# Changes to a nanobody designed against a Eubacteriales nucleoside-triphosphatase

Target, a nucleoside-triphosphatase from Eubacteriales: MKNKIFITAKPGSGKTTAIKEIVSQIGIEKCKGFYTEEIRKNQKRAGFKIKTLDGREGILASTDSKSGLRHGKYGLDIETFEELCLSSIESGIDDDKVIVIDEVGPMEMHSEKFKTLLKIIIKRPSIVIGSICYRNFPWIDEFKRSKEIEVIELNLENRNDIPSIVLTKLGIK

Starting nanobody (VHH): QVQLQESGGGLVQPGGSLRLSCAASGSVTSDHLFGWYRQPPGKQREWVATISSRGLAIYADSVKGRFAISRDNAKNTVYLQMNDLKPEDTAVYYCNASRDMRNSWGQGTQVTVSS

Predicted structure:
């Protein structure tokens, strides 16, 4: 029985909303980890930020960044991402906490630390829920094939059922 | 402000071992993340290992299985045990402390692996 479940979906299909619903039903105090959210300027996507479940925030990617490390038009702040990710997750790995990882995506793949953390987490007893990018990306595709994890596709037809399906698979409801 | 001072570097033969220490002082807390980075000759600084506030250790692939990071919160000291050293491990090693998206760096200690 797999207790590492990742939701994949086409952009804008409600991955983060489904994860937030699952966290709400579990109880936020029983969860550790983070979400990724868009930053918009003048109604255009201008970057992404990390928001931890314990209330911290930081910029992952921004069009305004002068960083030499880039992903498309975005300058990346991988060090901020790594600190928020590691610090928000570590306290749950050796506890009875559910680990939330939103998202395993192409930008996050610039972090060797994050890749290493993912491989450790999925071998630990803790429940993991998260999201994973829909499009093909070599490292992520290999990660999706890990025997420890289950990937569930969310679409417009099933998105309202996904939280219940995940909670049932985890033995929570 | 966190102040970091590395020590323990030196010259060692391939296959040898070294233990690096990083003494942290100032506004250091148990919530800090600590790490080791290294800068090989003529190359950019690269990540080696990180230890979280609760003791979770993660390593770059190039050192996994050979290096061990640890911390002693009572002494505010971080260690890097380096075993089975190779010539490509030759670098200046830097200690890093991170909290609240603020990074502090030590001045570095030289490790040279040469026969």
């Amino acid at each position: 029985m797999k207790n590492k479940i990742f939701i994949t979906a086409k952009p804008g299909s409600g991955k983060t909303t489904a994860i937030k619903e699952i966290v709400s039903q579990i109880g936020i105090e029983k969860c550790k980890g983070f979400y990724t959210e868009e930053i918009r300027k003048n109604q255009k996507r201008a970057g992404f930020k990390i928001k931890t479940l314990d209330g911290r925030e930081g910029i992952l990617a921004s069009t305004d960044s002068k960083s030499g490390l880039r992903h498309g038009k975005y300058g990346l702040d991988i060090e901020t991402f790594e600190e928020l990710c590691l610090s928000s997750i570590e306290s749950g790995i050796d506890d009875d906490k559910v680990i939330v990882i939103d998202e395993v995506g192409p930008m996050e793949m610039h972090s060797e630390k994050f890749k290493t953390l993912l491989k450790i987490i999925i071998k630990r007893p803790s429940i993991v829920i998260g999201s994973i990018c829909y499009r093909n990306f070599p490292w992520i595709d290999e990660f999706k094939r890990s025997k420890e994890i289950e990937v569930i596709e969310l679409n417009l037809e099933n998105r309202n059922d996904i939280p219940s399906i995940v909670l049932t698979k985890l033995g929570i409801k | 402000q966190v102040q970091l001072q590395e020590s323990g570097g030196g010259l060692v033969q391939p296959g040898g071992s070294l233990r690096l220490s990083c003494a942290a002082s100032g506004s250091v807390t148990s919530d800090h993340l600590f790490g080791w980075y290294r800068q090989p000759p003529g190359k950019q600084r690269e990540w080696v290992a990180t230890i979280s506030s609760r003791g979770l250790a993660i390593y770059a692939d190039s050192v996994k299985g050979r290096f061990a990071i640890s911390r002693d919160n009572a002494k505010n000291t971080v260690y890097l045990q380096m075993n089975d050293l190779k010539p490509e491990d030759t670098a200046v090693y830097y200690c890093n402390a991170s909290r609240d998206m603020r990074n502090s760096w030590g001045q570095g200690t030289q490790v040279t692996v040469s026969s």

The site was largely helical. It combined acidic target residues (Glu79, Glu83, Glu90, Asp95), hydrophobic ones (Leu84, Leu86, Ile120) and a charged stretch around Glu112 and Lys113. The binder's CDR1 and CDR3 met the surface around Glu83, CDR2 lay over Glu90, and the framework reached Glu112 and Lys113. Residues are numbered sequentially along each chain, not by an antibody scheme.

All structures and outcomes were computed, and binding was never measured. Each trial started from the current lead, the best design up to that point.

## 1. N103R

N103R, in CDR3, reduced predicted binding. Binder Asn103 had only grazed target Glu79, whereas the arginine formed salt bridges with Glu79 and Glu83 and hydrogen-bonded to Thr80 and the Glu79 backbone. Elsewhere, binder Arg54 lost its hydrogen bond to the backbone of target Ser91. That loss may have offset the local gains, but the contacts did not clearly explain the result. The starting design remained the current lead.

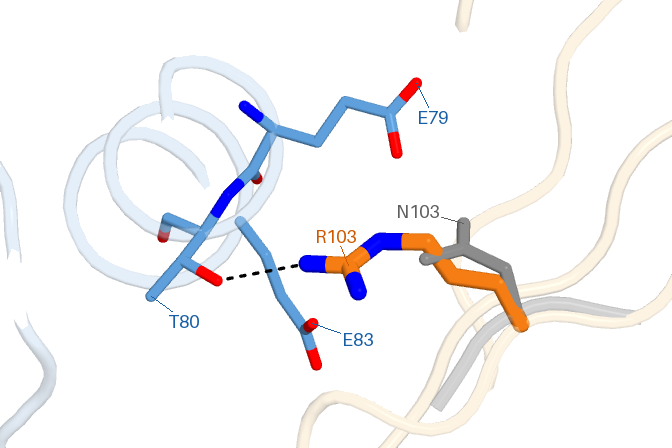
N103R with target Glu79, Thr80 and Glu83, showing the old side chain in gray, the new one in orange and target residues in blue. Dashes in these pictures mark polar contacts in a single prediction; only those that persist from model to model count as bonds in the text.

## 2. S53W

Predicted binding was greatly reduced by S53W in CDR2. Binder Ser53 had hydrogen-bonded to target Glu90 through both backbone and side chain. The variant could not be placed reliably on the target, possibly because a bulky indole did not fit where the loop approached this carboxylate.

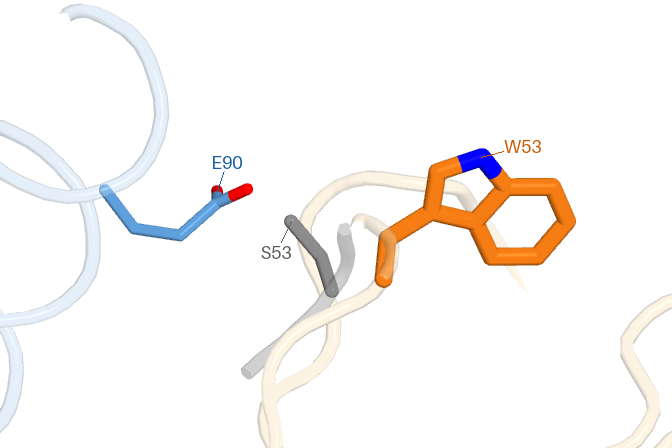
S53W with target Glu90.

## 3. R54Y

R54Y, at the next CDR2 position, sharply reduced predicted binding. Binder Arg54 had rested against target Glu90 and Ser91, hydrogen-bonded to both, and formed a salt bridge with Asp95. No dependable complex was obtained with tyrosine. A neutral ring cannot supply that salt bridge, which suggested that positive charge mattered on this acidic surface.

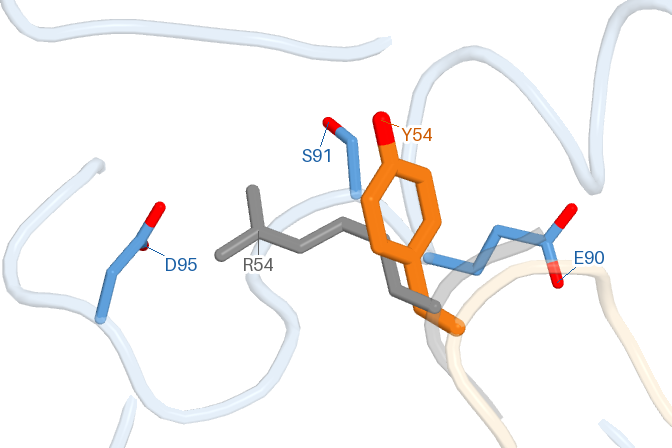
R54Y with target Glu90, Ser91 and Asp95.

## 4. L56W

With L56W in CDR2, predicted binding was greatly reduced. Binder Leu56 had made light contact with target Leu86, Glu90, Ile93, Leu117, Ile120 and Arg124. Such a partly hydrophobic patch might seem to have room for a larger residue, but the variant's placement was uncertain. Tryptophan may have been too large or rigid for the space.

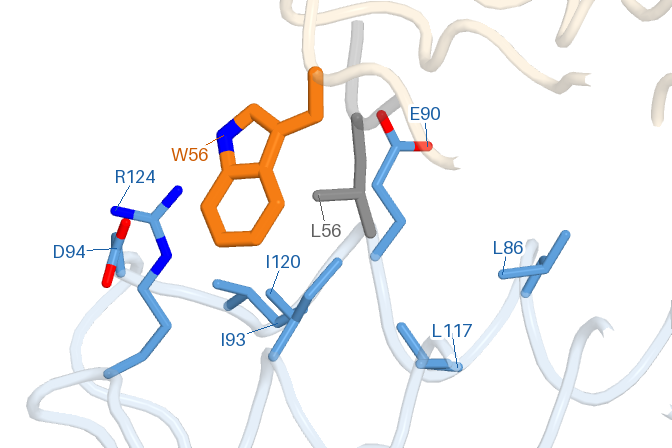
L56W with target Leu86, Glu90, Ile93, Asp94, Leu117, Ile120 and Arg124.

## 5. R54I and I58S

Together, the CDR2 changes R54I and I58S reduced predicted binding by a large margin and left no reliable binding mode. The first removed the charge that had paired with target Asp95. The second put a small polar residue where binder Ile58 had lain against target Lys113, Thr116 and Ile120. Either loss, or both, could have been responsible.

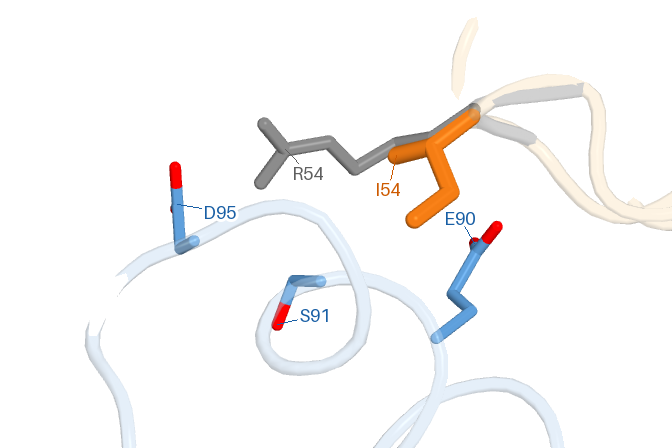
R54I with target Glu90, Ser91 and Asp95, with the variant superimposed on the earlier design's pose.

## 6. N103M

N103M in CDR3 strongly reduced predicted binding. Like asparagine, methionine only brushed target Glu79, and the differences appeared elsewhere. Binder Leu33 lost its packing against target Glu83, as did binder Ser52 against target Leu86, and the backbone of binder Arg54 no longer bonded to target Glu90. A new salt bridge from binder Asp61 to target Lys119 apparently did not compensate. How methionine produced these distant effects was unclear.

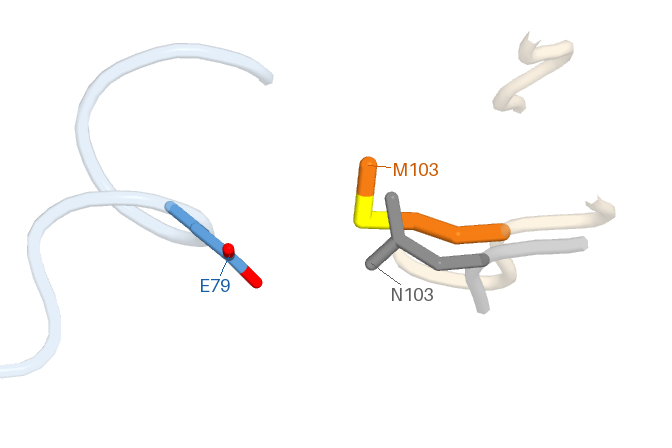
N103M with target Glu79.

## 7. S53P

Predicted binding was improved by S53P in CDR2, and the variant became the current lead. Proline gave up the serine's hydrogen bonds to target Glu90 and kept only slight contact. Packing against target Leu86 passed from binder Ser52 to Ile58, and binder Asp61 gained a salt bridge with target Lys119. Proline restricts the backbone and may have held the loop in a suitable shape. Taken with S53W, this suggested that compactness and conformation mattered more here than hydrogen bonding.

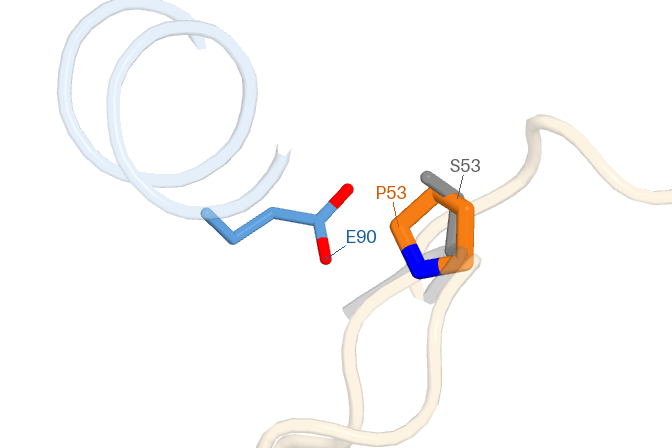
S53P with target Glu90.

## 8. S98G

S98G in CDR3 greatly reduced predicted binding relative to the new lead. The hydroxyl of binder Ser98 had hydrogen-bonded to target Glu83, which glycine scarcely reached. The salt bridge from binder Asp61 to target Lys119 also disappeared. The missing hydroxyl was a plausible cause, perhaps compounded by a more flexible loop.

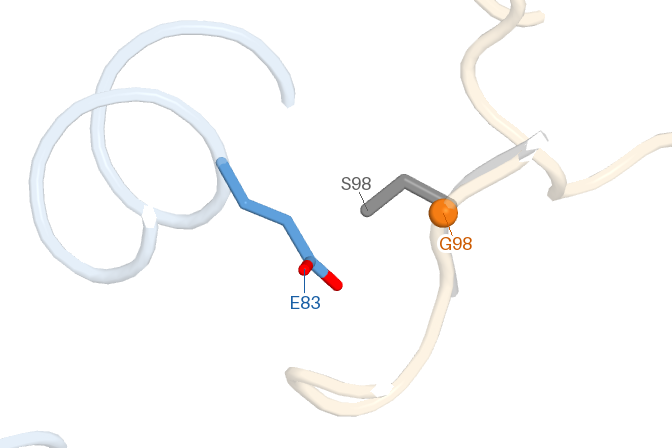
S98G with target Glu83.

## 9. S52D and L56I

Combining S52D and L56I in CDR2 left predicted binding much reduced. Binder Ser52 had hydrogen-bonded to target Glu90, and both replaced residues had sat against it. The variant had no trustworthy placement. Aspartate may have been repelled by the glutamate, although this trial did not separate the two changes.

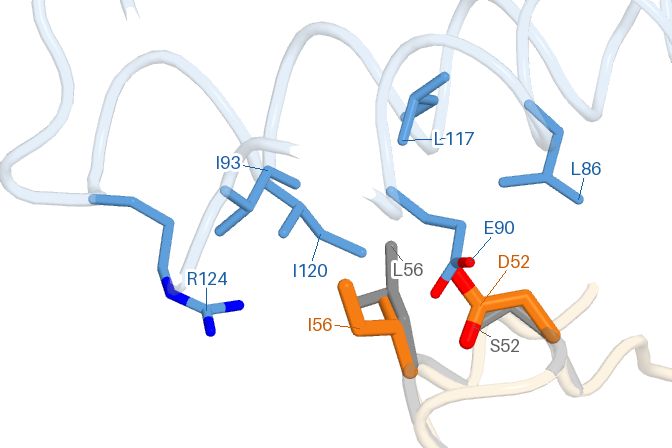
S52D and L56I, overlaid on the earlier design's pose, with target Leu86, Glu90, Ile93, Leu117, Ile120 and Arg124.

## 10. L33I

L33I, in CDR1, improved predicted binding and was carried forward with S53P. Isoleucine lay against target Glu83 and Leu86, as leucine had. Binder Met101 gained packing against target Glu83, while binder Ile58 lost it against target Leu86. Branching closer to the backbone may have given a better fit, but the similar contacts offered no firm explanation.

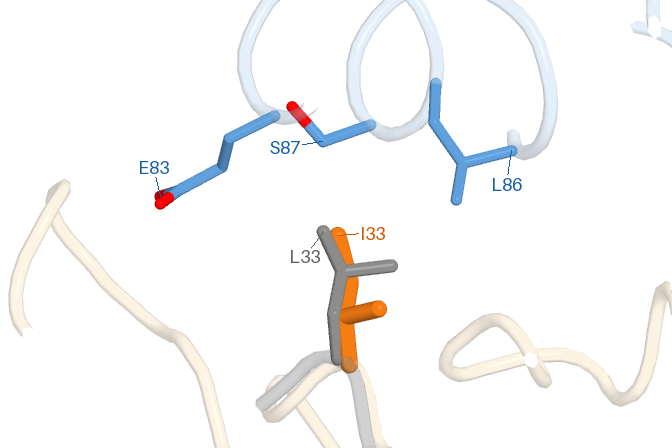
L33I with target Glu83, Leu86 and Ser87.

## 11. S52D and R54D

Predicted binding was sharply reduced when S52D and R54D were introduced into CDR2. In the current lead, binder Ser52 hydrogen-bonded to target Glu90, and binder Arg54 paired with target Asp95. The changes put negative charge at both positions, and no reliable complex emerged. Repulsion was the likely reason, though neither change could be singled out.

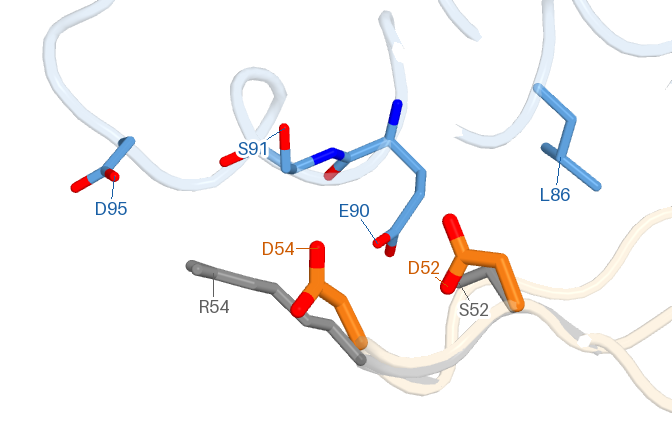
S52D and R54D, superimposed on the earlier design's pose, with target Leu86, Glu90, Ser91 and Asp95.

## 12. L56Y

L56Y in CDR2 greatly reduced predicted binding. Binder Leu56 had sat loosely against the patch around target Ile93, Leu117 and Ile120, whereas the tyrosine variant could not be positioned with confidence. Together with L56W, this suggested that the patch did not accommodate an aromatic ring from this position.

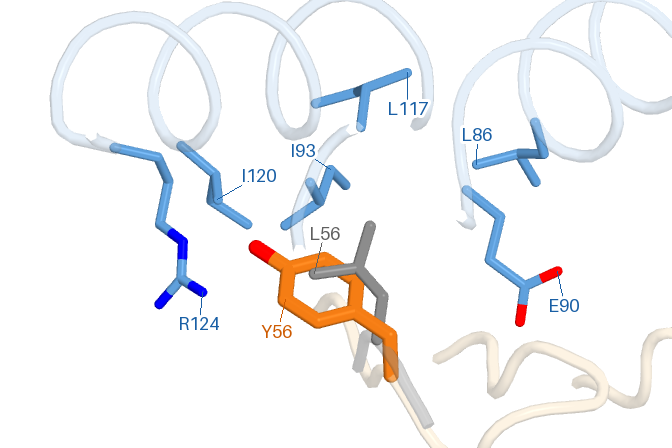
L56Y with target Leu86, Glu90, Ile93, Leu117, Ile120 and Arg124.

## 13. S52R

After S52R in CDR2, predicted binding was strongly reduced. Binder Ser52 had fitted against target Leu86 and Glu90, hydrogen-bonding to the latter. Although arginine complements glutamate in charge, the variant gave no dependable binding mode. The position probably lay too close to the helix for a long side chain.

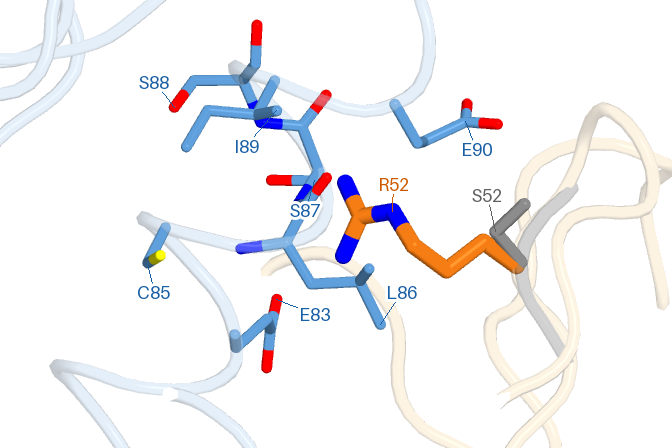
S52R, overlaid on the earlier design's pose, with target Glu83 and Cys85 through Glu90.

## 14. S52G and N103R

S52G in CDR2 and N103R in CDR3 together improved predicted binding, and both joined the current lead. Binder Gly52 only skimmed target Leu86 and Glu90, but the backbones of binder Gly55 and Leu56 gained hydrogen bonds to Glu90. Binder Arg103 replaced a marginal contact with a salt bridge to target Glu79 and a hydrogen bond to Thr80. Binder Pro53 and Met101 lost packing against target Glu90 and Glu83, respectively.

Removing the serine side chain may have let the loop's backbone close around Glu90. However, S52G was never tested alone, and N103R alone had reduced predicted binding in the starting design, so the gain could be assigned only to the pair in this background.

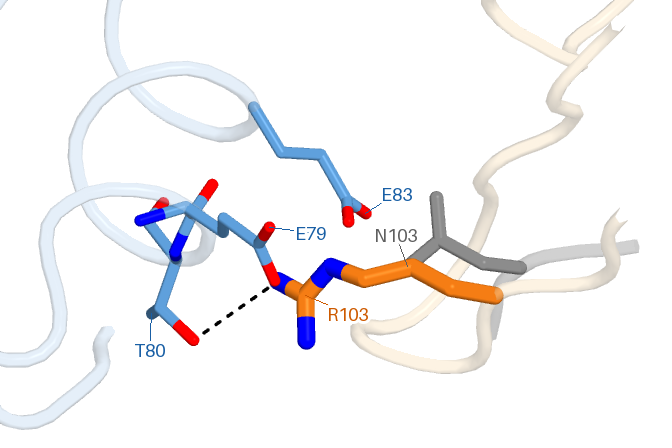
N103R with target Glu79, Thr80 and Glu83.

## 15. L56I

L56I in CDR2 reduced predicted binding and was not kept. Isoleucine retained leucine's packing and backbone hydrogen bond with target Glu90 and added packing against Ile93, but binder Asp61 lost its salt bridge to target Lys119. The altered branching may have shifted the binder, trading a local gain for a distant loss.

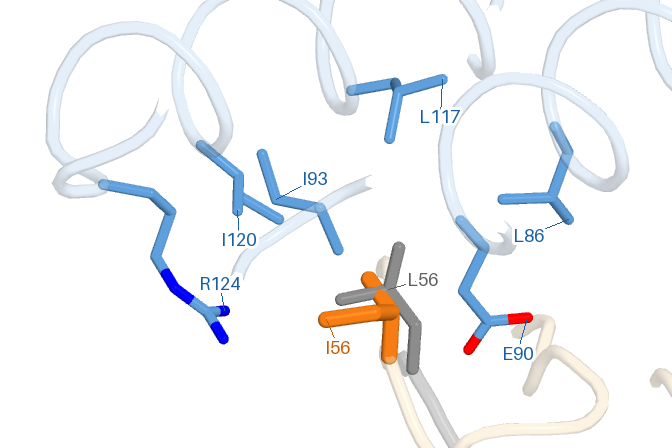
L56I with target Leu86, Glu90, Ile93, Leu117, Ile120 and Arg124.

## Final design and target preferences

The best design came from trial 14 and carried L33I, S52G, S53P and N103R. Its predicted binding was greatly improved over the start, and its interface was modelled with confidence.

Final sequence: QVQLQESGGGLVQPGGSLRLSCAASGSVTSDHIFGWYRQPPGKQREWVATIGPRGLAIYADSVKGRFAISRDNAKNTVYLQMNDLKPEDTAVYYCNASRDMRRSWGQGTQVTVSS

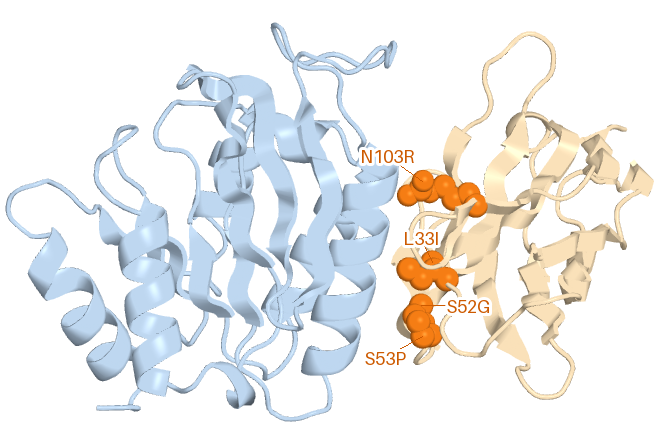
The final complex, with the target in pale blue, the binder in pale orange and side chains that differ from the start as orange spheres.

The predictions favored a compact CDR2 whose backbone at positions 54 to 56 hydrogen-bonded to target Glu90. The preferred loop had glycine at 52, proline at 53, arginine at 54 to pair with target Asp95, and leucine at 56. Around target Glu83, they favored a branched hydrophobic Ile33 and the hydroxyl of Ser98 in the binder. Arginine at 103, facing target Glu79, was favored only in the later background alongside Gly52.

Binder Tyr37, Trp47, Ile58 and Asp61 engaged the target from Glu112 to Ile120, while binder Asp100 and Met101 bonded to target Glu83 through their backbones. None was changed alone, so their side-chain preferences remained untested.

The predictions disfavored aromatic residues at 53, 54 and 56, isoleucine at 56, glycine at 98 and methionine at 103, as well as every variant that placed a charge at 52 or removed Arg54.